The target was a regulator of ribonuclease activity B domain-containing protein from Balneolales, possibly just one domain of it, and the binder was a nanobody (VHH).

Target sequence: MKAINDKGFYPDFGYRPAEPERPIVFYIELYEESSAYYLAARLQKEHWEVNVMPAGSCWILLAHALASPDQQTISDLCDYLSDLSEFYGGSFKRWELNSLS

Starting nanobody: QVQLVESGGGLVRPGGSLRLSCAASGSFKFILFMGWYRQAPGKQRELVARIYPDDKTRYADSVKGRFTISRDNAKNAVYLQMNSLKPEDTAVYYCNALIRGRGFSDYWGQGTQVTVSS

The site on the target spanned helical residues (R42, E46 and a face running from Q72 to F87), a strand at A65 to A67, and loop residues including E19, E21, H47, W48 and S68. Numbering is sequential along each chain and follows no antibody scheme. All structures and outcomes here were computed, and none was measured. Each trial edited the nanobody and was compared with the incumbent, the best design up to that point.

## Trial 1: S105D

S105D, in CDR3, was predicted to be strongly deleterious. The serine had hydrogen-bonded to the target's S68, whereas the variant could not be placed on the target with confidence. Aspartate may have been repelled by the target's nearby E21. The starting design remained the incumbent.

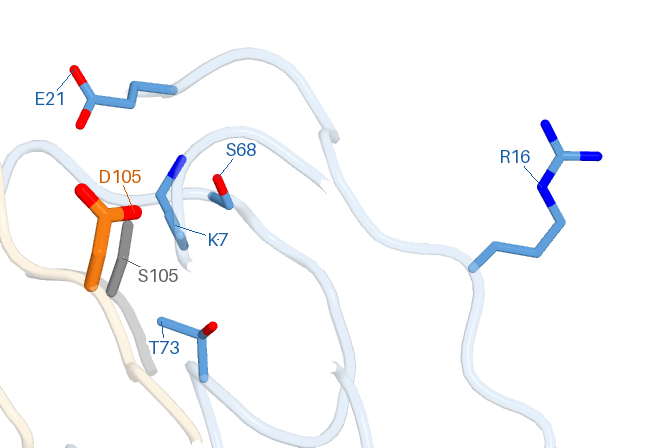
S105D is shown near target E21, S68 and T73, with the old side chain gray, the new one orange and target residues blue. Dashes in these pictures mark polar contacts in a single prediction; the discussion ignores those that don't recur across predictions.

## Trial 2: L98F

The CDR3 edit L98F gave a large predicted loss. Leucine had rested against D76 and L77 of the target helix, and no reliable complex emerged with phenylalanine. Since both are hydrophobic, the likely problem was the larger, rigid ring.

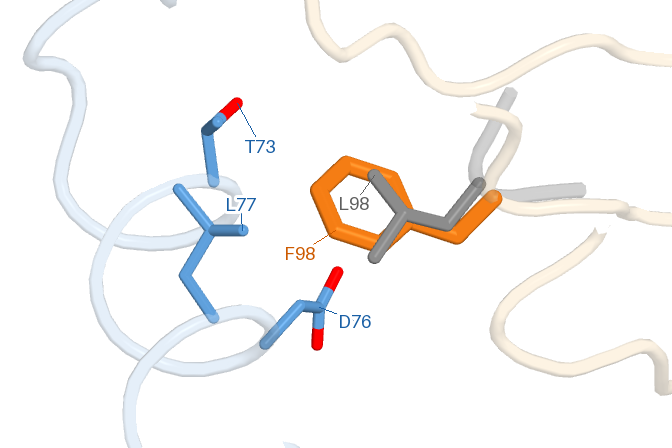
L98F is shown beside target T73, D76 and L77.

## Trial 3: F104G, D106Y, Y107G

Together, F104G, D106Y and Y107G in CDR3 were predicted to impair binding. F104 had nestled among the target's W48, A65, A67 and L77, while its backbone paired with L66 and S68. The binder's D106 had touched Q72 and hydrogen-bonded to T73, and Y107 had no lasting contact. The variant's placement was uncertain. Losing the phenyl ring was a plausible cause, though the edits could not be separated.

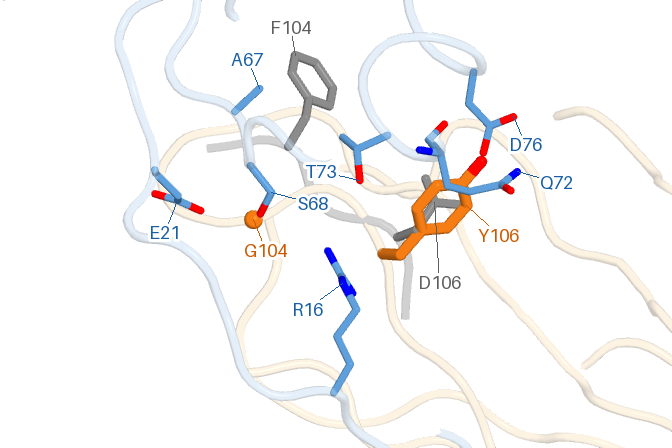
F104G and D106Y are laid onto the earlier design's pose, near target A67, S68, Q72, T73 and D76.

## Trial 4: F33D, R50W, F104Y

The variant with F33D in CDR1, R50W in CDR2 and F104Y in CDR3 was expected to be a much weaker binder. F33 had lain against the target's D76, and R50 had formed a salt bridge with it. No dependable pose was found, but the edits would have put a negative charge near D76, removed its positive partner and added a hydroxyl to the largely nonpolar patch around the binder's F104. Any of these could have contributed.

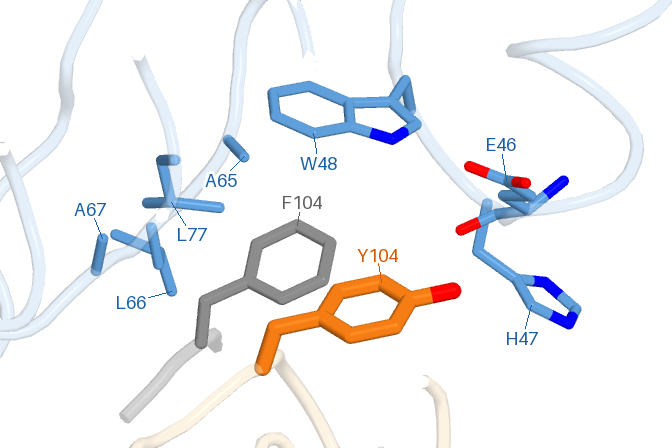
F104Y is laid onto the earlier design's pose, among target W48, A65, A67 and L77.

## Trial 5: D106S

D106S, in CDR3, was predicted to boost binding greatly. The aspartate had hydrogen-bonded to the target's T73 but sat close to the like-charged D76. Serine kept the Q72 contact and the backbone hydrogen bond to T73, and formed a hydrogen bond with D76 itself. Replacing repulsion with a favorable polar contact probably explained the gain.

Elsewhere, the binder's L32 reached E46, F33 reached Y80 and R50 added a salt bridge to D79. The framework Y37 lost its hydrogen bond to Q72, and F104 lost touch with A67. This variant became the incumbent.

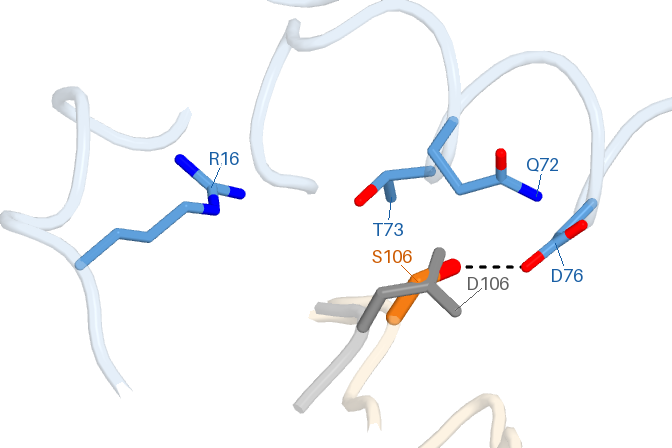
D106S is shown with target Q72, T73 and D76.

## Trial 6: D54G, L98P, S105P

A large predicted loss followed D54G in CDR2 with L98P and S105P in CDR3. The original side chains had supplied, respectively, a salt bridge to the target's R42, packing against D76 and L77, and a hydrogen bond to S68. The variant had no trustworthy pose. Besides removing these side chains, the edits may have distorted CDR3, since proline restricts the backbone and lacks an amide hydrogen.

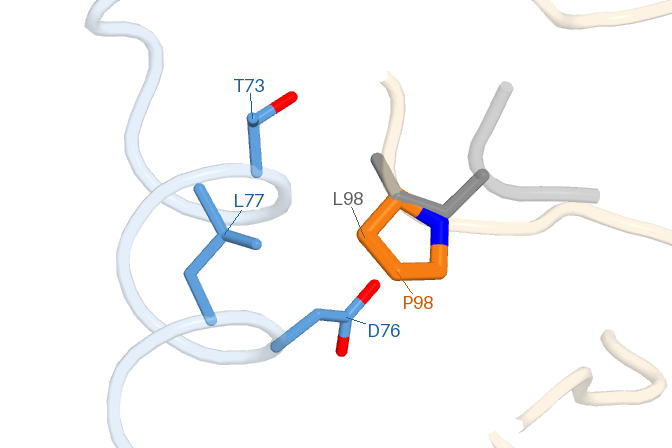
L98P is shown beside target T73, D76 and L77.

## Trial 7: R50H, L98N, G103H

R50H in CDR2, combined with L98N and G103H in CDR3, was predicted to diminish binding sharply. H50 still touched the target's D76 but lacked arginine's salt bridges to D76 and D79, and N98 did not maintain leucine's contact with the helix. H103 hydrogen-bonded to E21, as glycine's backbone had, and leaned on E21 and L66, while the binder's R102 lost its L66 contact. The histidine's added packing apparently did not offset the losses.

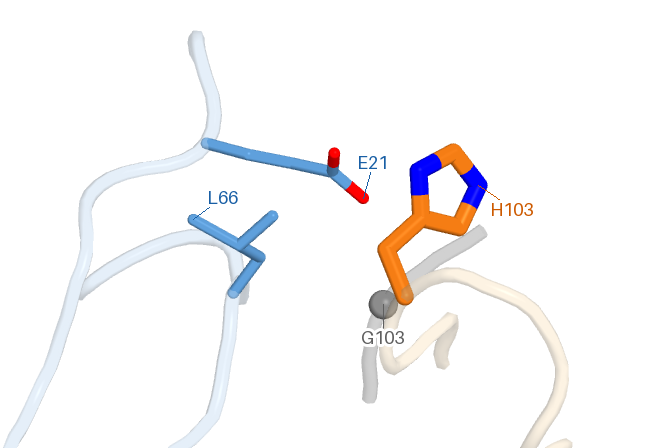
G103H is shown with target E21 and L66.

## Trial 8: S105R

The CDR3 edit S105R was predicted to be beneficial. Arginine preserved serine's hydrogen bond to the target's S68, lay against that residue and reached the backbone of E19 with another hydrogen bond. The binder's F104 regained A67, although R100 lost its hydrogen bond to the H47 backbone. A long, positive side chain seemed to suit this acidic loop, consistent with the predicted loss for aspartate here. S105R joined D106S in the incumbent.

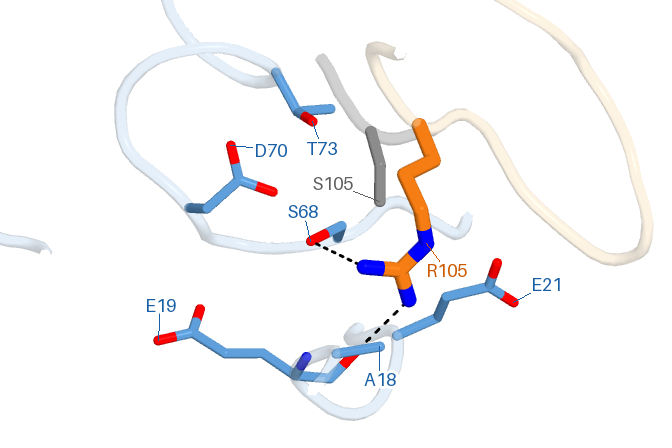
S105R is shown with target E19, E21 and S68.

## Trial 9: D54E, L98R, G103D

D54E in CDR2, with L98R and G103D in CDR3, was predicted to impair binding severely. E54 kept the salt bridge to the target's R42. R98 touched T73 and formed a salt bridge with D76, but gave up leucine's L77 contact. D103 put a negative charge beside E21, where glycine had made a backbone hydrogen bond. The binder shifted, losing the hydrogen bond from its N96 to D76 and the backbone pairing of F104 with L66 and S68. Both crowding at 98 and repulsion at 103 were plausible causes.

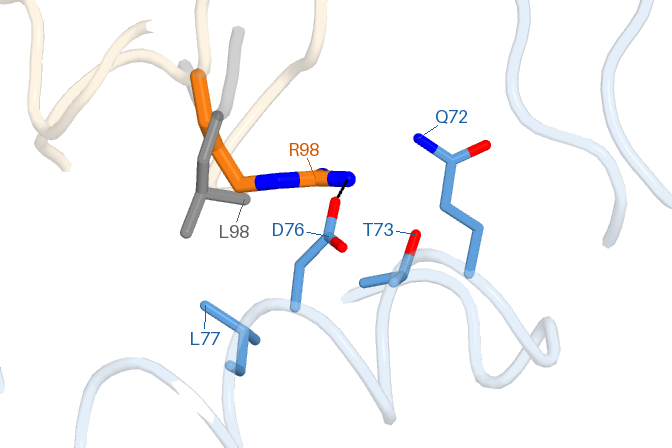
L98R is shown near target T73, D76 and L77.

## Trial 10: K29T, F30I, R100L

With K29T and F30I in CDR1 and R100L in CDR3, the nanobody was expected to be a stronger binder. In the incumbent, K29 had no consistent contact and R100 only grazed the target's E46 and H47. T29 and L100 both settled against H47, while I30 kept phenylalanine's contacts with E46 and H47. The binder's R105 also gained a salt bridge to E21. Compact, uncharged side chains may have fitted better around H47, but no single edit could be credited. All three were carried forward.

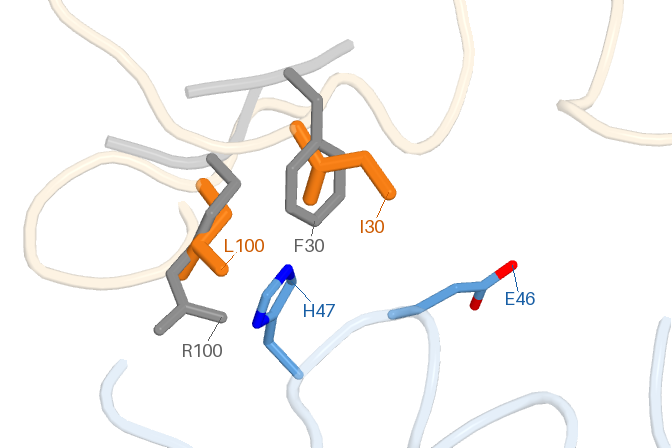
F30I and R100L are shown with target E46 and H47.

## Trial 11: L98K

L98K, in CDR3, was predicted to be deleterious. Lysine lay along the target's T73 and D76 and formed a salt bridge with D76, but lost L77. The binder's N96 and S106 lost their hydrogen bonds to D76, and R105 lost its bond to S68. New contacts from Y37 to D76, P53 to Y80 and S106 to T73 did not compensate. The salt bridge thus appeared to come at the expense of hydrophobic packing and existing hydrogen bonds.

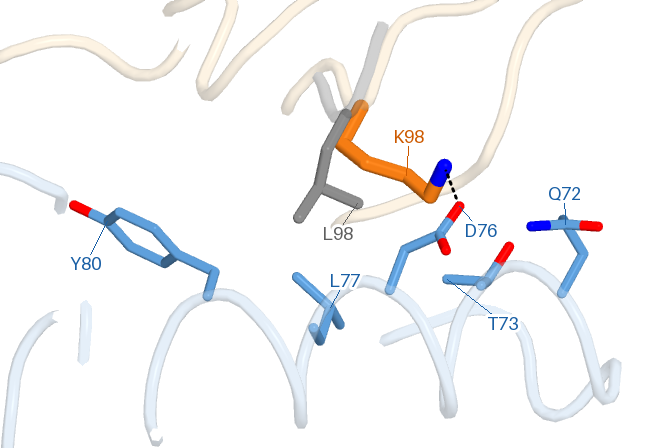
L98K is shown with target T73, D76 and L77.

## Trial 12: I30T, N96T, R105Y

I30T in CDR1, alongside N96T and R105Y in CDR3, produced a predicted loss. T30 no longer held the target's E46 and H47, and T96 lacked asparagine's hydrogen bond to D76. Y105 lay against E21 and S68 and hydrogen-bonded to E21, but forfeited arginine's salt bridge and its hydrogen bonds to E19 and S68. Each edit removed something, so the cause remained unresolved.

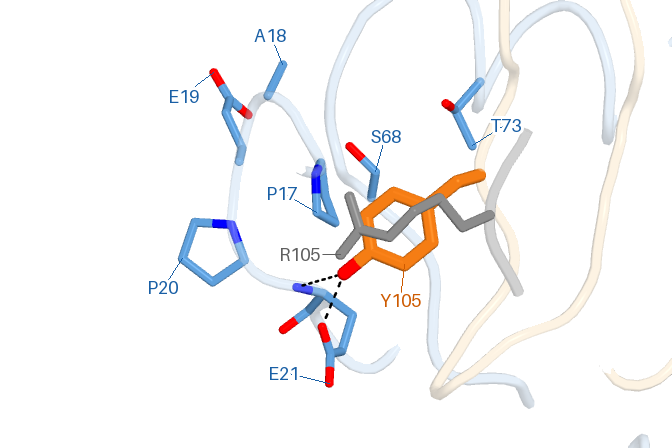
R105Y is shown near target E19, E21 and S68.

## Trial 13: R50G, F104Y, S106G

R50G in CDR2, with F104Y and S106G in CDR3, was predicted to diminish binding greatly. G50 lost the salt bridges to the target's D76 and D79, and G106 retained only the backbone hydrogen bond to T73. Y104 kept phenylalanine's contacts and added hydrogen bonds to W48 and the E46 backbone. The binder shifted, breaking the L32 contact with E46, the F33 contact with Y80 and the Y52 hydrogen bond to D83. Stripping partners from D76 was a plausible cause, and tyrosine's own effect stayed unknown.

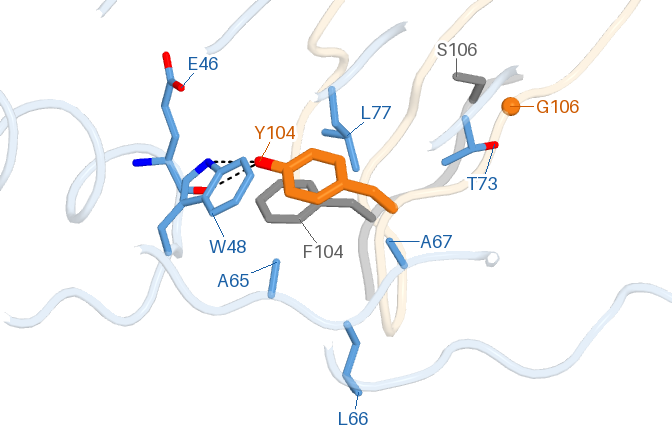
F104Y and S106G are shown with target E46, W48, A67, T73 and L77.

## Trial 14: F104W

On its own, the CDR3 edit F104W caused a large predicted loss. Tryptophan retained the backbone pairing and the contacts with the target's W48, A67 and L77, but lost A65, and the binder's I30 lost E46. These modest changes did not fully explain so large an effect, though the bigger ring may have fitted poorly.

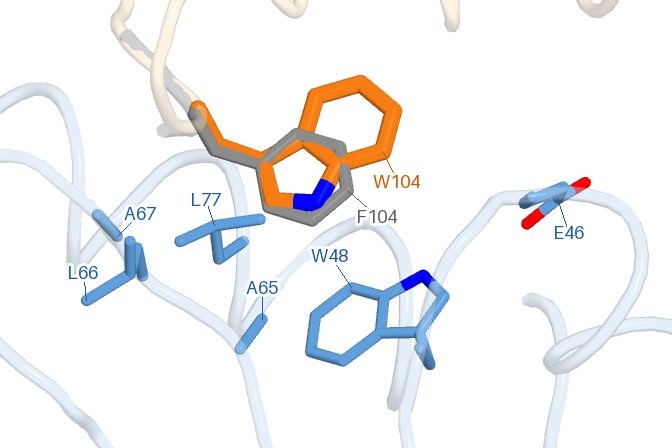
F104W is shown among target W48, A65, A67 and L77.

## Trial 15: L98R

L98R, this time alone, was predicted to be strongly deleterious. Leucine's CDR3 contact with the target's D76 and L77 gave way to a complex that could not be modelled reliably. Taken with the phenylalanine and lysine results, this suggested that the position needed leucine's size and nonpolar character more than a charge complementary to D76.

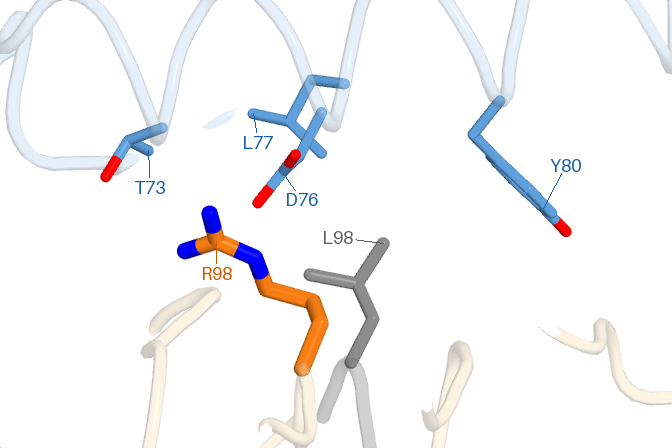
L98R is shown near target T73, D76, L77 and Y80.

## Trial 16: L32Y

L32Y, in CDR1, was predicted to impair binding. Tyrosine kept leucine's contacts with the target's E46 and Y80 and added hydrogen bonds to E46 and W48. However, the binder's T29 lost H47, I30 lost E46 and L98 lost D76. The larger side chain may have nudged its neighbors off the target.

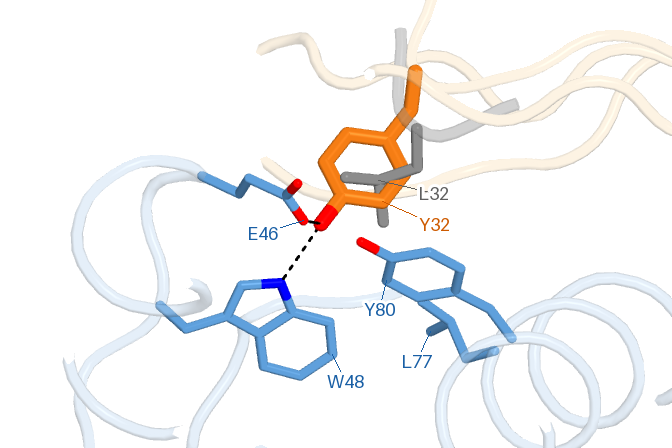
L32Y is shown with target E46, W48 and Y80.

## Trial 17: I30A, Y52F, S106N

I30A in CDR1, Y52F in CDR2 and S106N in CDR3 were together predicted to be neutral. A30 only brushed the target's H47, and F52 kept Y80 but lost tyrosine's packing and hydrogen bond with D83. N106 still touched Q72 and hydrogen-bonded to T73 and D76. As the binder shifted, L32 lost E46, F33 lost Y80 and R50 lost D79. The contacts did not explain why these losses were tolerated, and the incumbent was kept.

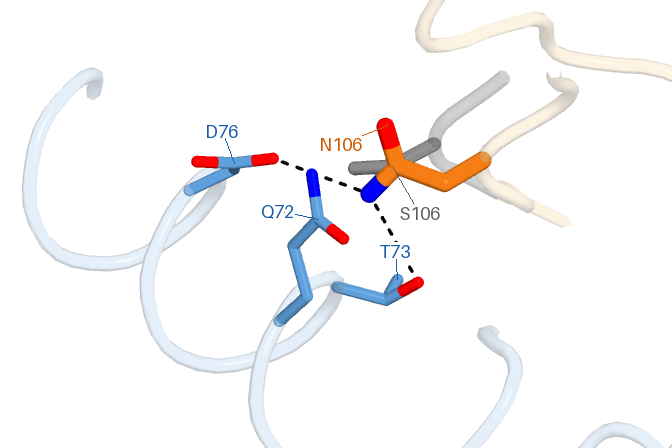
S106N is shown with target Q72, T73 and D76.

## Trial 18: R105I

The CDR3 variant R105I was expected to be a weaker binder. Arginine had hydrogen-bonded to the target's E19 backbone and S68 and formed a salt bridge with E21, whereas isoleucine only skimmed E21, S68 and T73. The binder's R50 also switched a salt bridge from D76 to D83. A short, nonpolar side chain apparently could not satisfy this polar region.

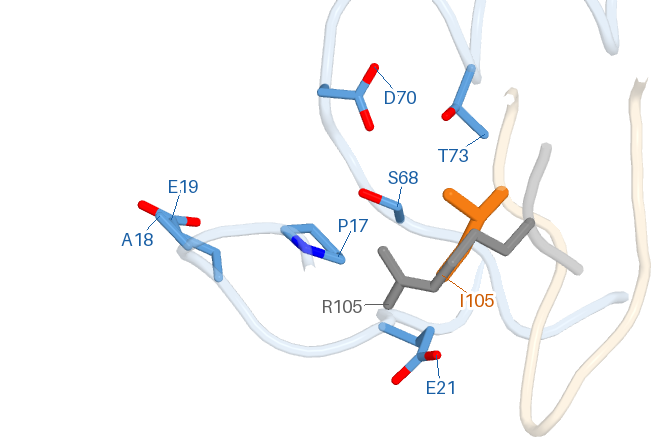
R105I is shown near target E19, E21, S68 and T73.

## The best design and what the target favors

The best design came from trial 10 and carried K29T, F30I, R100L, S105R and D106S. It had a confidently modelled interface and was expected to be a much stronger binder than the starting nanobody.

Final sequence: QVQLVESGGGLVRPGGSLRLSCAASGSFTIILFMGWYRQAPGKQRELVARIYPDDKTRYADSVKGRFTISRDNAKNAVYLQMNSLKPEDTAVYYCNALILGRGFRSYWGQGTQVTVSS

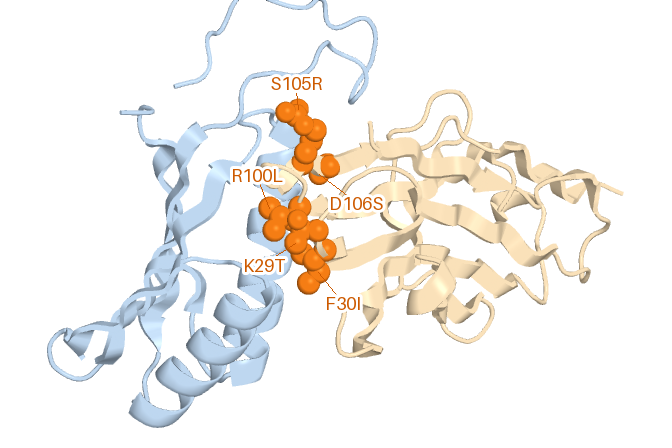
The whole final complex is shown with the target pale blue, the binder pale orange and the side chains that differ from the start as orange spheres.

The predictions favored an interface built around CDR3, with L98 against the target's D76 and L77, and F104 among W48, A65, A67 and L77, its backbone paired with L66 and S68. Around that core they favored a neutral hydrogen-bonding residue at 106, best supported for serine, and arginine at 105 facing E19, E21 and S68. Near E46 and H47, the set of T29, I30 and L100 was preferred, as was leucine over tyrosine at 32. The binder's R50 and N96 partnered D76, while Y52 and R58 met D83 and D54 met R42, though none of these was tested alone.

The predictions disfavored acidic side chains near the target's D76 or E21, bulkier or positively charged replacements at 98, tryptophan at 104 and isoleucine at 105. An extra hydrogen bond or salt bridge brought no predicted gain when it came at the cost of the surrounding packing.